Designing a nanobody against phosphoglycerate mutase

The target is phosphoglycerate mutase from Leifsonia, and the binder is a 124-residue nanobody.

Target sequence: MTSSPTRFLLVRHGETDWNRQGRVQGHTDIPLNDLGRAQALAAADVLSSAEPTRIIASPLGRAAETAAIITEAIGGPAVETEADFIEMQYGEAEGAVWQDIRHLYSDGVVPGAEARPAVLERSTAALRRLAAESTGTVIVASHGGVINGLTRHTTSPDEFPGSADNGSITEFAVSGSDIRFVGRTRIDAAVNVEA

Starting nanobody: QVQLVESGGGLVQAGGSLTLSCVASGRTSGIVATGWFRQAPGKEREFVAAIGRKRGYTNYADSVKGRFTISRDDAKNTVYLQMNSLKPEETAVYYCAAFVLLRSGGNNEIKIYWGQGTQVTVSS

Co-folded model of the target and the binder:
Amino acid sequence: MTSSPTRFLLVRHGETDWNRQGRVQGHTDIPLNDLGRAQALAAADVLSSAEPTRIIASPLGRAAETAAIITEAIGGPAVETEADFIEMQYGEAEGAVWQDIRHLYSDGVVPGAEARPAVLERSTAALRRLAAESTGTVIVASHGGVINGLTRHTTSPDEFPGSADNGSITEFAVSGSDIRFVGRTRIDAAVNVEA
Amino acid sequence: QVQLVESGGGLVQAGGSLTLSCVASGRTSGIVATGWFRQAPGKEREFVAAIGRKRGYTNYADSVKGRFTISRDDAKNTVYLQMNSLKPEETAVYYCAAFVLLRSGGNNEIKIYWGQGTQVTVSS
């Protein structure tokens, strides 16, 4: 017996000052900046017709506040917290400007960082569990590491839409163990004005 | 594309009030949110307030909460910023910004379009 896929709309939290500065955040809990709140509001308006049955957030404040803005704006359900959607832990790299330190990690290993397969394992397990427990549409506020890992896992290199921007919405359809990338709404805070 | 025209700026004494207007024209059906940003000389452009298109949800910078109010008149395609209890440090060029959803066969994008700005000067 098969059921209809559960629709997951994963929102990368809005911009923080560390995003703007290119600084690695991981589990360091940097709050949304003012543009980040505007991004969350724009995402909420896009999501206004989704009618989610659940809204879930990573426990980090930037994701939780993104979810709170969304649910208040759309009149949605209370925000639930799910630890399995927390950002990748980046160990000793947290707080550094990545471009300045990336040469120190040419083997791809950052001491104290979470392994990328572990991030993928917990996030896919969470999606499958939530799909079994939920109907309709579920909104999840999460992070670049989580969303990009899920997206790479569910697309071929030719189909990969690029890294998720702050405030972007990535859709997955989940049925049983199957997780399928559906599409993305990007957000670009740097769009120039044209006369 | 969307064109935005701000008005209502000017000189005001500290503690005074001004109302800014932003009129949108062109392909306005894609606007999902409209907001105000400001830029003081020598500083980065900063967010002030935004209002959502469909449900009218508002969000404010912490520095202006309780003093500024954003609203809209859909019939006129206009968004207003009522600024009360103005402080000298709020002297800046105020820019209207529209967050526009662009749909392209499953590759959607929200782009931000900017107006030319209106000067607000708050004298002490």

The site combines a helical face, including target Leu41, Ala42 and Asp45, with a strand around target Arg184 to Ile187 and the loop after it. Numbering is sequential along each chain and follows no antibody scheme. All structures and binding outcomes here are computed, with no experiments behind them. Each mutant is compared with the parent, the best design so far.

1. Q: In CDR3, binder Ile112 rests on target Ala189. How does I112V affect predicted affinity?

A: It decreases. Valine only grazes target Asp188 and Ala190, and is probably too short to keep the original contact. Ile112 stays.

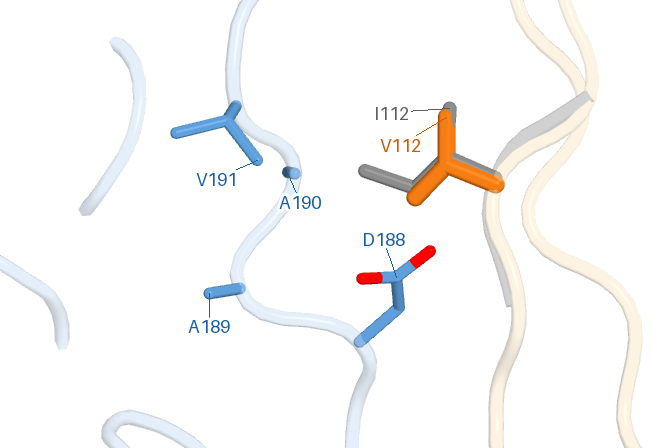
I112V near target Asp188 to Val191, with the old side chain gray, the new one orange and target residues blue. Throughout, dashed lines are the polar contacts of just the one model drawn; the description keeps to bonds found in a majority of the models.

2. Q: In CDR2, binder Tyr57 touches target Leu41, Glu72 and Ala73 and hydrogen-bonds to Glu72. Is Y57F predicted to be a stronger binder?

A: No, it is modelled to bind about as well. Phenylalanine keeps only Ala73, while the nanobody's framework gains contacts with target Asp34 and Ala38. The hydroxyl seems dispensable, but the parent is unchanged.

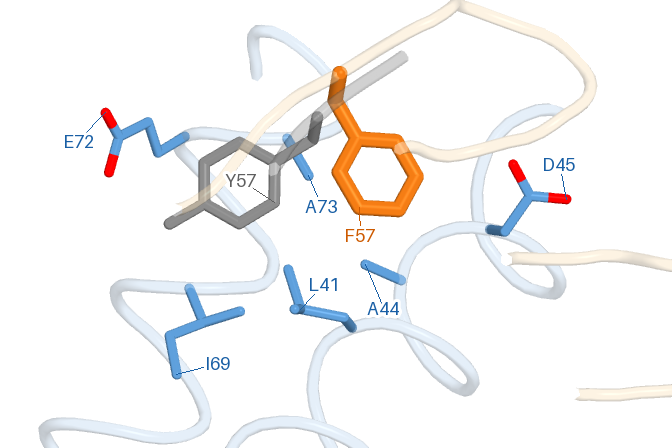
Y57F beside target Leu41, Glu72 and Ala73.

3. Q: Binder Ala50, in CDR2, lightly brushes target Leu41. Would A50S hurt the predicted grip?

A: Yes, modelled binding weakens, and no reliable pose emerges. A hydroxyl may be unwelcome beside leucine, though no contacts confirm this. Ala50 stays.

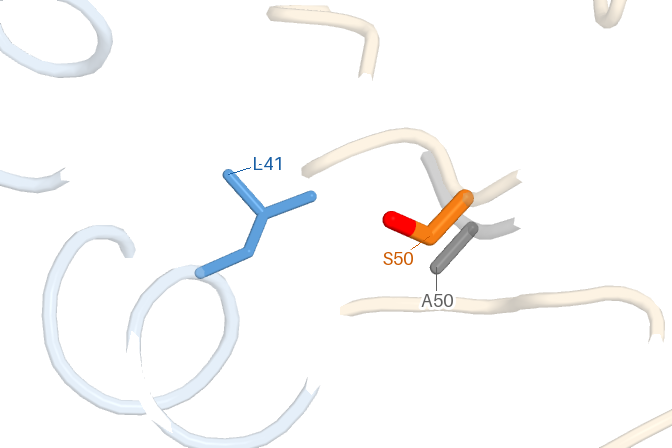
A50S beside target Leu41.

4. Q: In CDR1, binder Ala33 just reaches target Ala42. Should A33D be considered a predicted gain of binding?

A: No, it loses a great deal of predicted binding, and its placement is uncertain. A carboxylate would probably be stripped of water against a nonpolar patch, close to the like charge of target Asp45. It is discarded.

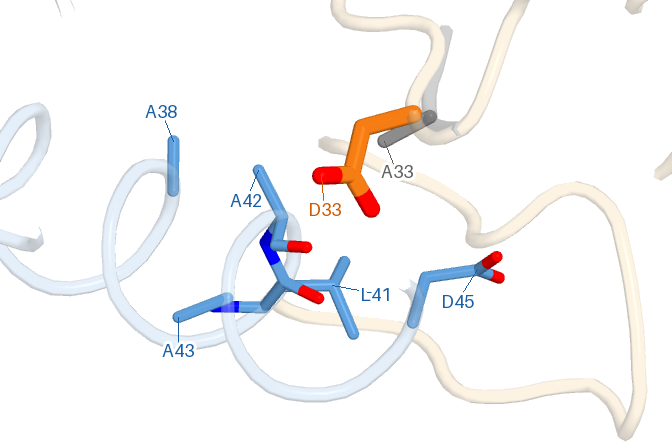
A33D drawn on the parent's pose, near target Ala38, Leu41, Ala42 and Asp45.

5. Q: Binder Gly106, in CDR3, skims target Gly183 and Arg184. If you tried G106R, what would you anticipate?

A: A predicted improvement. Arginine lies against target Phe181 and hydrogen-bonds to the backbones of Phe181 and Val182, while its own backbone bonds to that of Arg184. This probably extends CDR3's pairing with the target strand. G106R joins the parent.

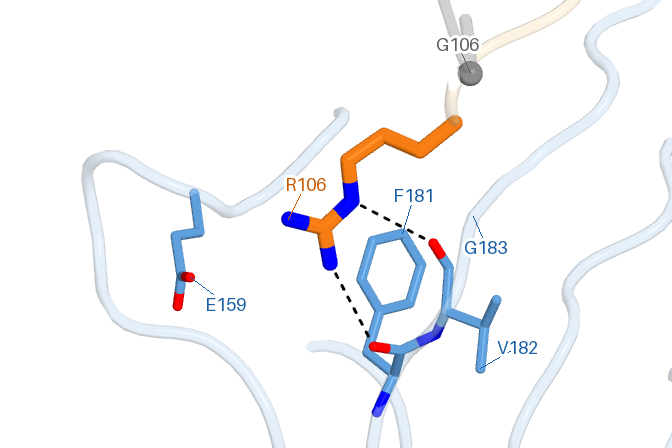
G106R near target Glu159, Phe181, Val182 and Gly183.

6. Q: In CDR2, binder Gly52 makes only faint contact with target Leu41 and Asp45. If G52T were the only difference from the parent, would predicted binding remain the same?

A: No, it would increase greatly in the model. Threonine sits against both residues, and binder Asn59 also meets Leu41. A small branched side chain likely fills a gap and may stiffen the loop. G52T is carried forward.

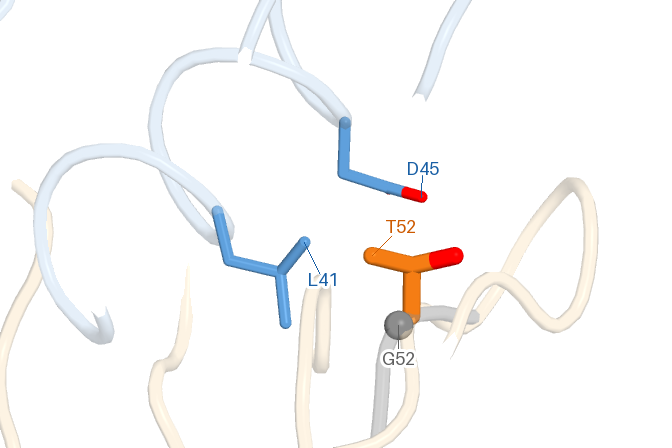
G52T beside target Leu41 and Asp45.

7. Q: Binder Ile110, in CDR3, nestles among target Ala42, Val46, Thr185 and Ile187, with backbone hydrogen bonds to Arg186 and Asp188. What does I110S do to predicted affinity?

A: It decreases sharply. The nanobody shifts, and serine touches target Leu35 instead. It is presumably too small and polar to anchor CDR3 between helix and strand. Ile110 stays.

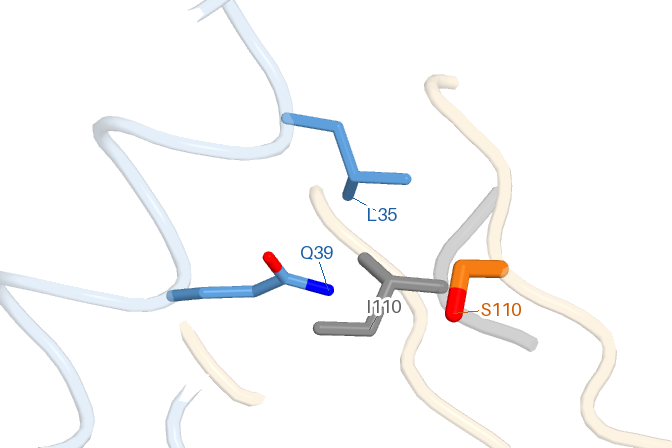
I110S near target Leu35 and Gln39, with the parent overlaid on the mutant's pose.

8. Q: Binder Arg55, in CDR2, lies against target Ile74 and hydrogen-bonds to its backbone, while binder Phe99, in CDR3, covers target Ala38 and Ala42. Is the R55Y plus F99L mutant predicted to be a stronger binder?

A: No, it is predicted to be far weaker, with no dependable pose. Losing arginine's hydrogen bond or the aromatic cover could be responsible, but the two cannot be separated. Neither substitution is kept.

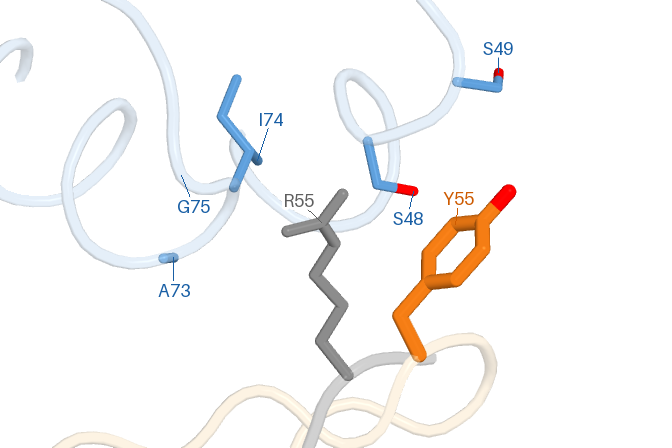
R55Y near target Ser48, Ala73, Ile74 and Gly75.

9. Q: Binder Tyr57 still contacts target Leu41, Glu72 and Ala73. Would Y57R hurt the predicted grip?

A: Yes, modelled binding weakens. Arginine touches only Ala73 and forms no salt bridge with Glu72, although binder Arg106 gains one with target Glu159. Phenylalanine lost the same contacts without penalty, so an unpaired charge near a nonpolar surface is the likelier problem. The parent stands.

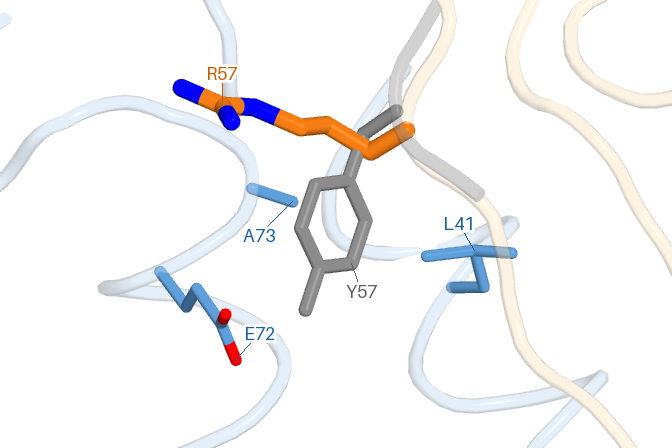
Y57R beside target Leu41, Glu72 and Ala73.

10. Q: Binder Ala33 is at the edge of contact with target Ala42, and binder Lys111, in CDR3, now has no stable partner. Should A33M with K111R be considered a predicted gain of binding?

A: Yes, it gains binding in the model. Methionine spreads over target Ala38, Leu41 and Ala42, while binder Val32 and Phe99 give up Ala42. Arg111 only grazes target Asp188, and binder Arg106 gains a salt bridge to target Glu159. Nonpolar filling is a plausible reason, but neither substitution is tested alone. Both enter the parent.

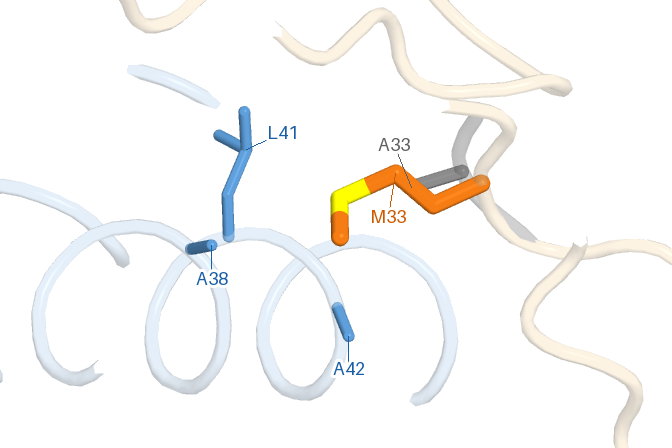
A33M beside target Ala38, Leu41 and Ala42.

11. Q: In CDR2, binder Asn59 now sits loosely near target Asp34, Arg37, Ala38 and Leu41. What would you anticipate from N59Y?

A: Essentially no predicted change. Tyrosine leans on Arg37 and Leu41 and hydrogen-bonds to Arg37. Meanwhile binder Asp62 loses both its salt bridge to Arg37 and its unfavorable closeness to Asp34. Gains and losses may cancel, and Asn59 stays.

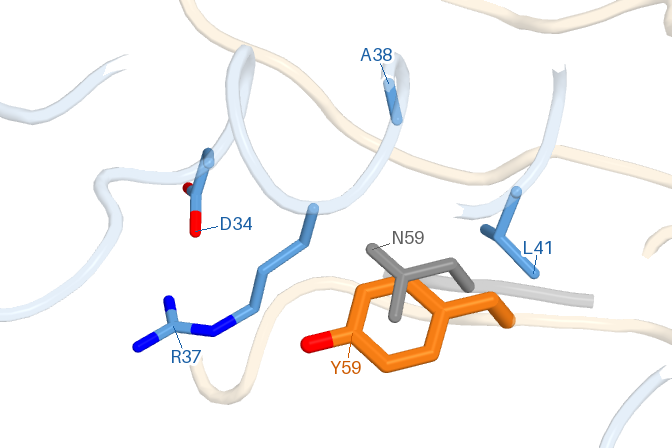
N59Y near target Asp34, Arg37, Ala38 and Leu41.

12. Q: Binder Asn59 remains in light contact with the helix, and binder Arg106 engages target Glu159, Phe181, Val182 and Arg184. If N59Y and R106K were the only differences from the parent, would predicted binding remain the same?

A: Yes, it would stay about the same in the model. Tyrosine again rests on target Arg37 and Leu41, and lysine keeps only the backbone bond to Arg184. Since N59Y alone is neutral, arginine's side-chain contacts seem dispensable, and its advantage over glycine may lie in the backbone pairing. Neither substitution is adopted.

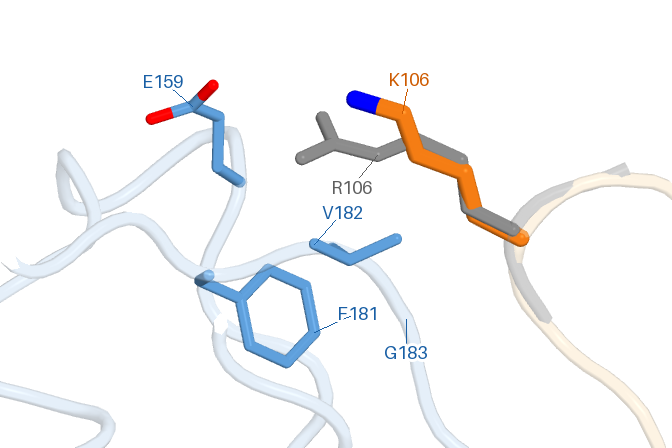
R106K near target Glu159, Phe181, Val182 and Gly183.

13. Q: Binder Thr52 sits against target Leu41 and Asp45, and binder Arg55 hydrogen-bonds to the backbone of target Ile74. How do T52V and R55L together affect predicted affinity?

A: It decreases. Valine keeps threonine's contacts. Leucine touches target Ser48, Ala73 and Ile74 but cannot make the hydrogen bond. That loss may matter, as may removing a hydroxyl beside Asp45, and the effects are not separable. The parent keeps both residues.

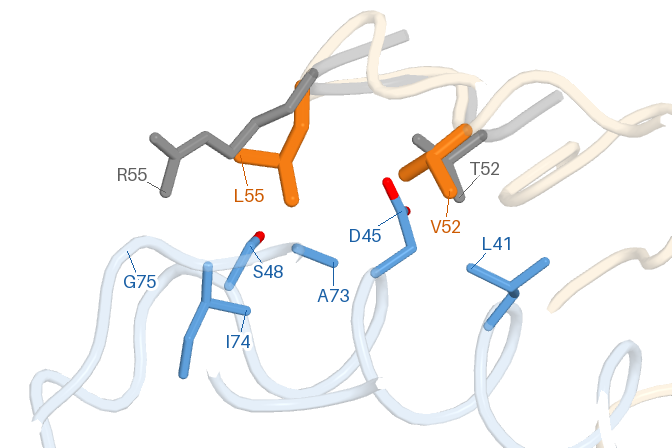
T52V and R55L near target Leu41, Asp45, Ser48, Ala73 and Ile74.

14. Q: Binder Ile110 still sits among target Ala42, Val46, Thr185 and Ile187. Is I110R predicted to be a stronger binder?

A: No, it is modelled as much weaker. The pose moves, and arginine forms a salt bridge with target Asp188, but the nonpolar contacts and backbone bonds at this position vanish. As with serine, losing the hydrophobic anchor is the likely cause. Ile110 stays.

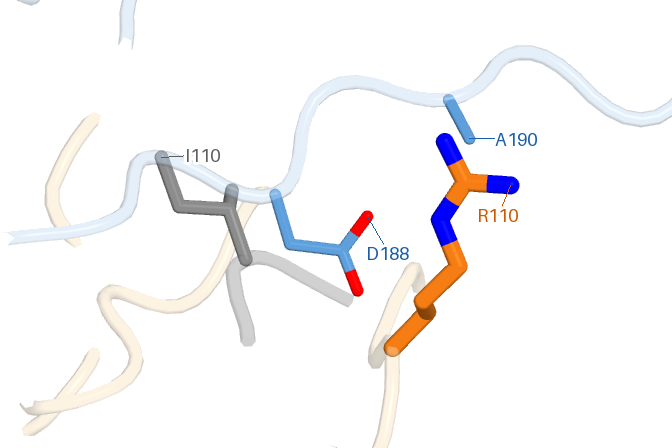
I110R near target Asp188 and Ala190, with the parent overlaid on the mutant's pose.

15. Q: In CDR2, binder Lys54 touches target Asp45, bonds to it through the backbone and hydrogen-bonds to Ser48. Binder Tyr57 lies on target Glu72 and Ala73, bonding to Glu72's backbone. Would K54T with Y57V hurt the predicted grip?

A: No, it would improve it in the model. Threonine keeps the backbone bond, adds another hydrogen bond to Asp45 and rests on Ser48. Valine meets target Leu41 and Ala73, and the framework gains contacts with target Asp34 and Val191. Shorter side chains may seat CDR2 more snugly, though neither can be credited alone. Both are kept.

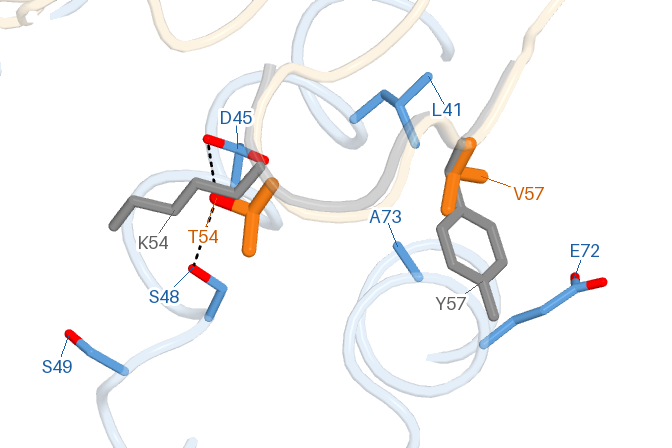
K54T and Y57V near target Leu41, Asp45, Ser48, Glu72 and Ala73.

The best design overall carries A33M, G52T, K54T, Y57V, G106R and K111R. It is predicted to bind far better than the start, with a confidently modelled interface.

Final nanobody: QVQLVESGGGLVQAGGSLTLSCVASGRTSGIVMTGWFRQAPGKEREFVAAITRTRGVTNYADSVKGRFTISRDDAKNTVYLQMNSLKPEETAVYYCAAFVLLRSGRNNEIRIYWGQGTQVTVSS

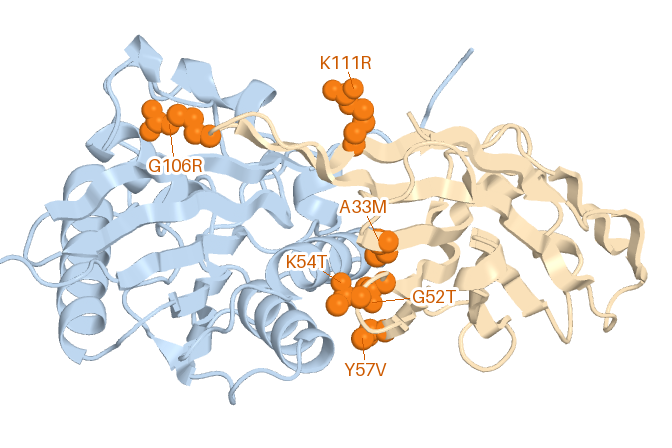
The final complex, with the target pale blue, the binder pale orange and side chains that differ from the start as orange spheres.

The predictions favor a binder that holds both helix and strand. Binder Ile110 appears to be the anchor, supplying a hydrophobic side chain to target Ala42, Val46, Thr185 and Ile187. Binder positions 106, 108 and 110 pair their backbones with the target from Arg184 to Asp188. Arginine at 106 beats glycine, and lysine seems to serve too. At 112, isoleucine is preferred to valine.

On the helical face, the predictions favor nonpolar cover for target Ala38, Leu41 and Ala42, with threonine at binder position 52 as the clearest single gain. Binder Met33, Val57 and Thr54, the last hydrogen-bonding to target Asp45, also appear suitable, although each arrives with a second substitution. Binder Arg55 and Phe99 are best retained, on evidence from double mutants only.

The predictions disfavor polar or charged residues facing the nonpolar surface: aspartate at binder position 33, serine at 50, arginine at 57, and serine or arginine at 110. A new hydrogen bond or salt bridge does not by itself ensure better predicted binding.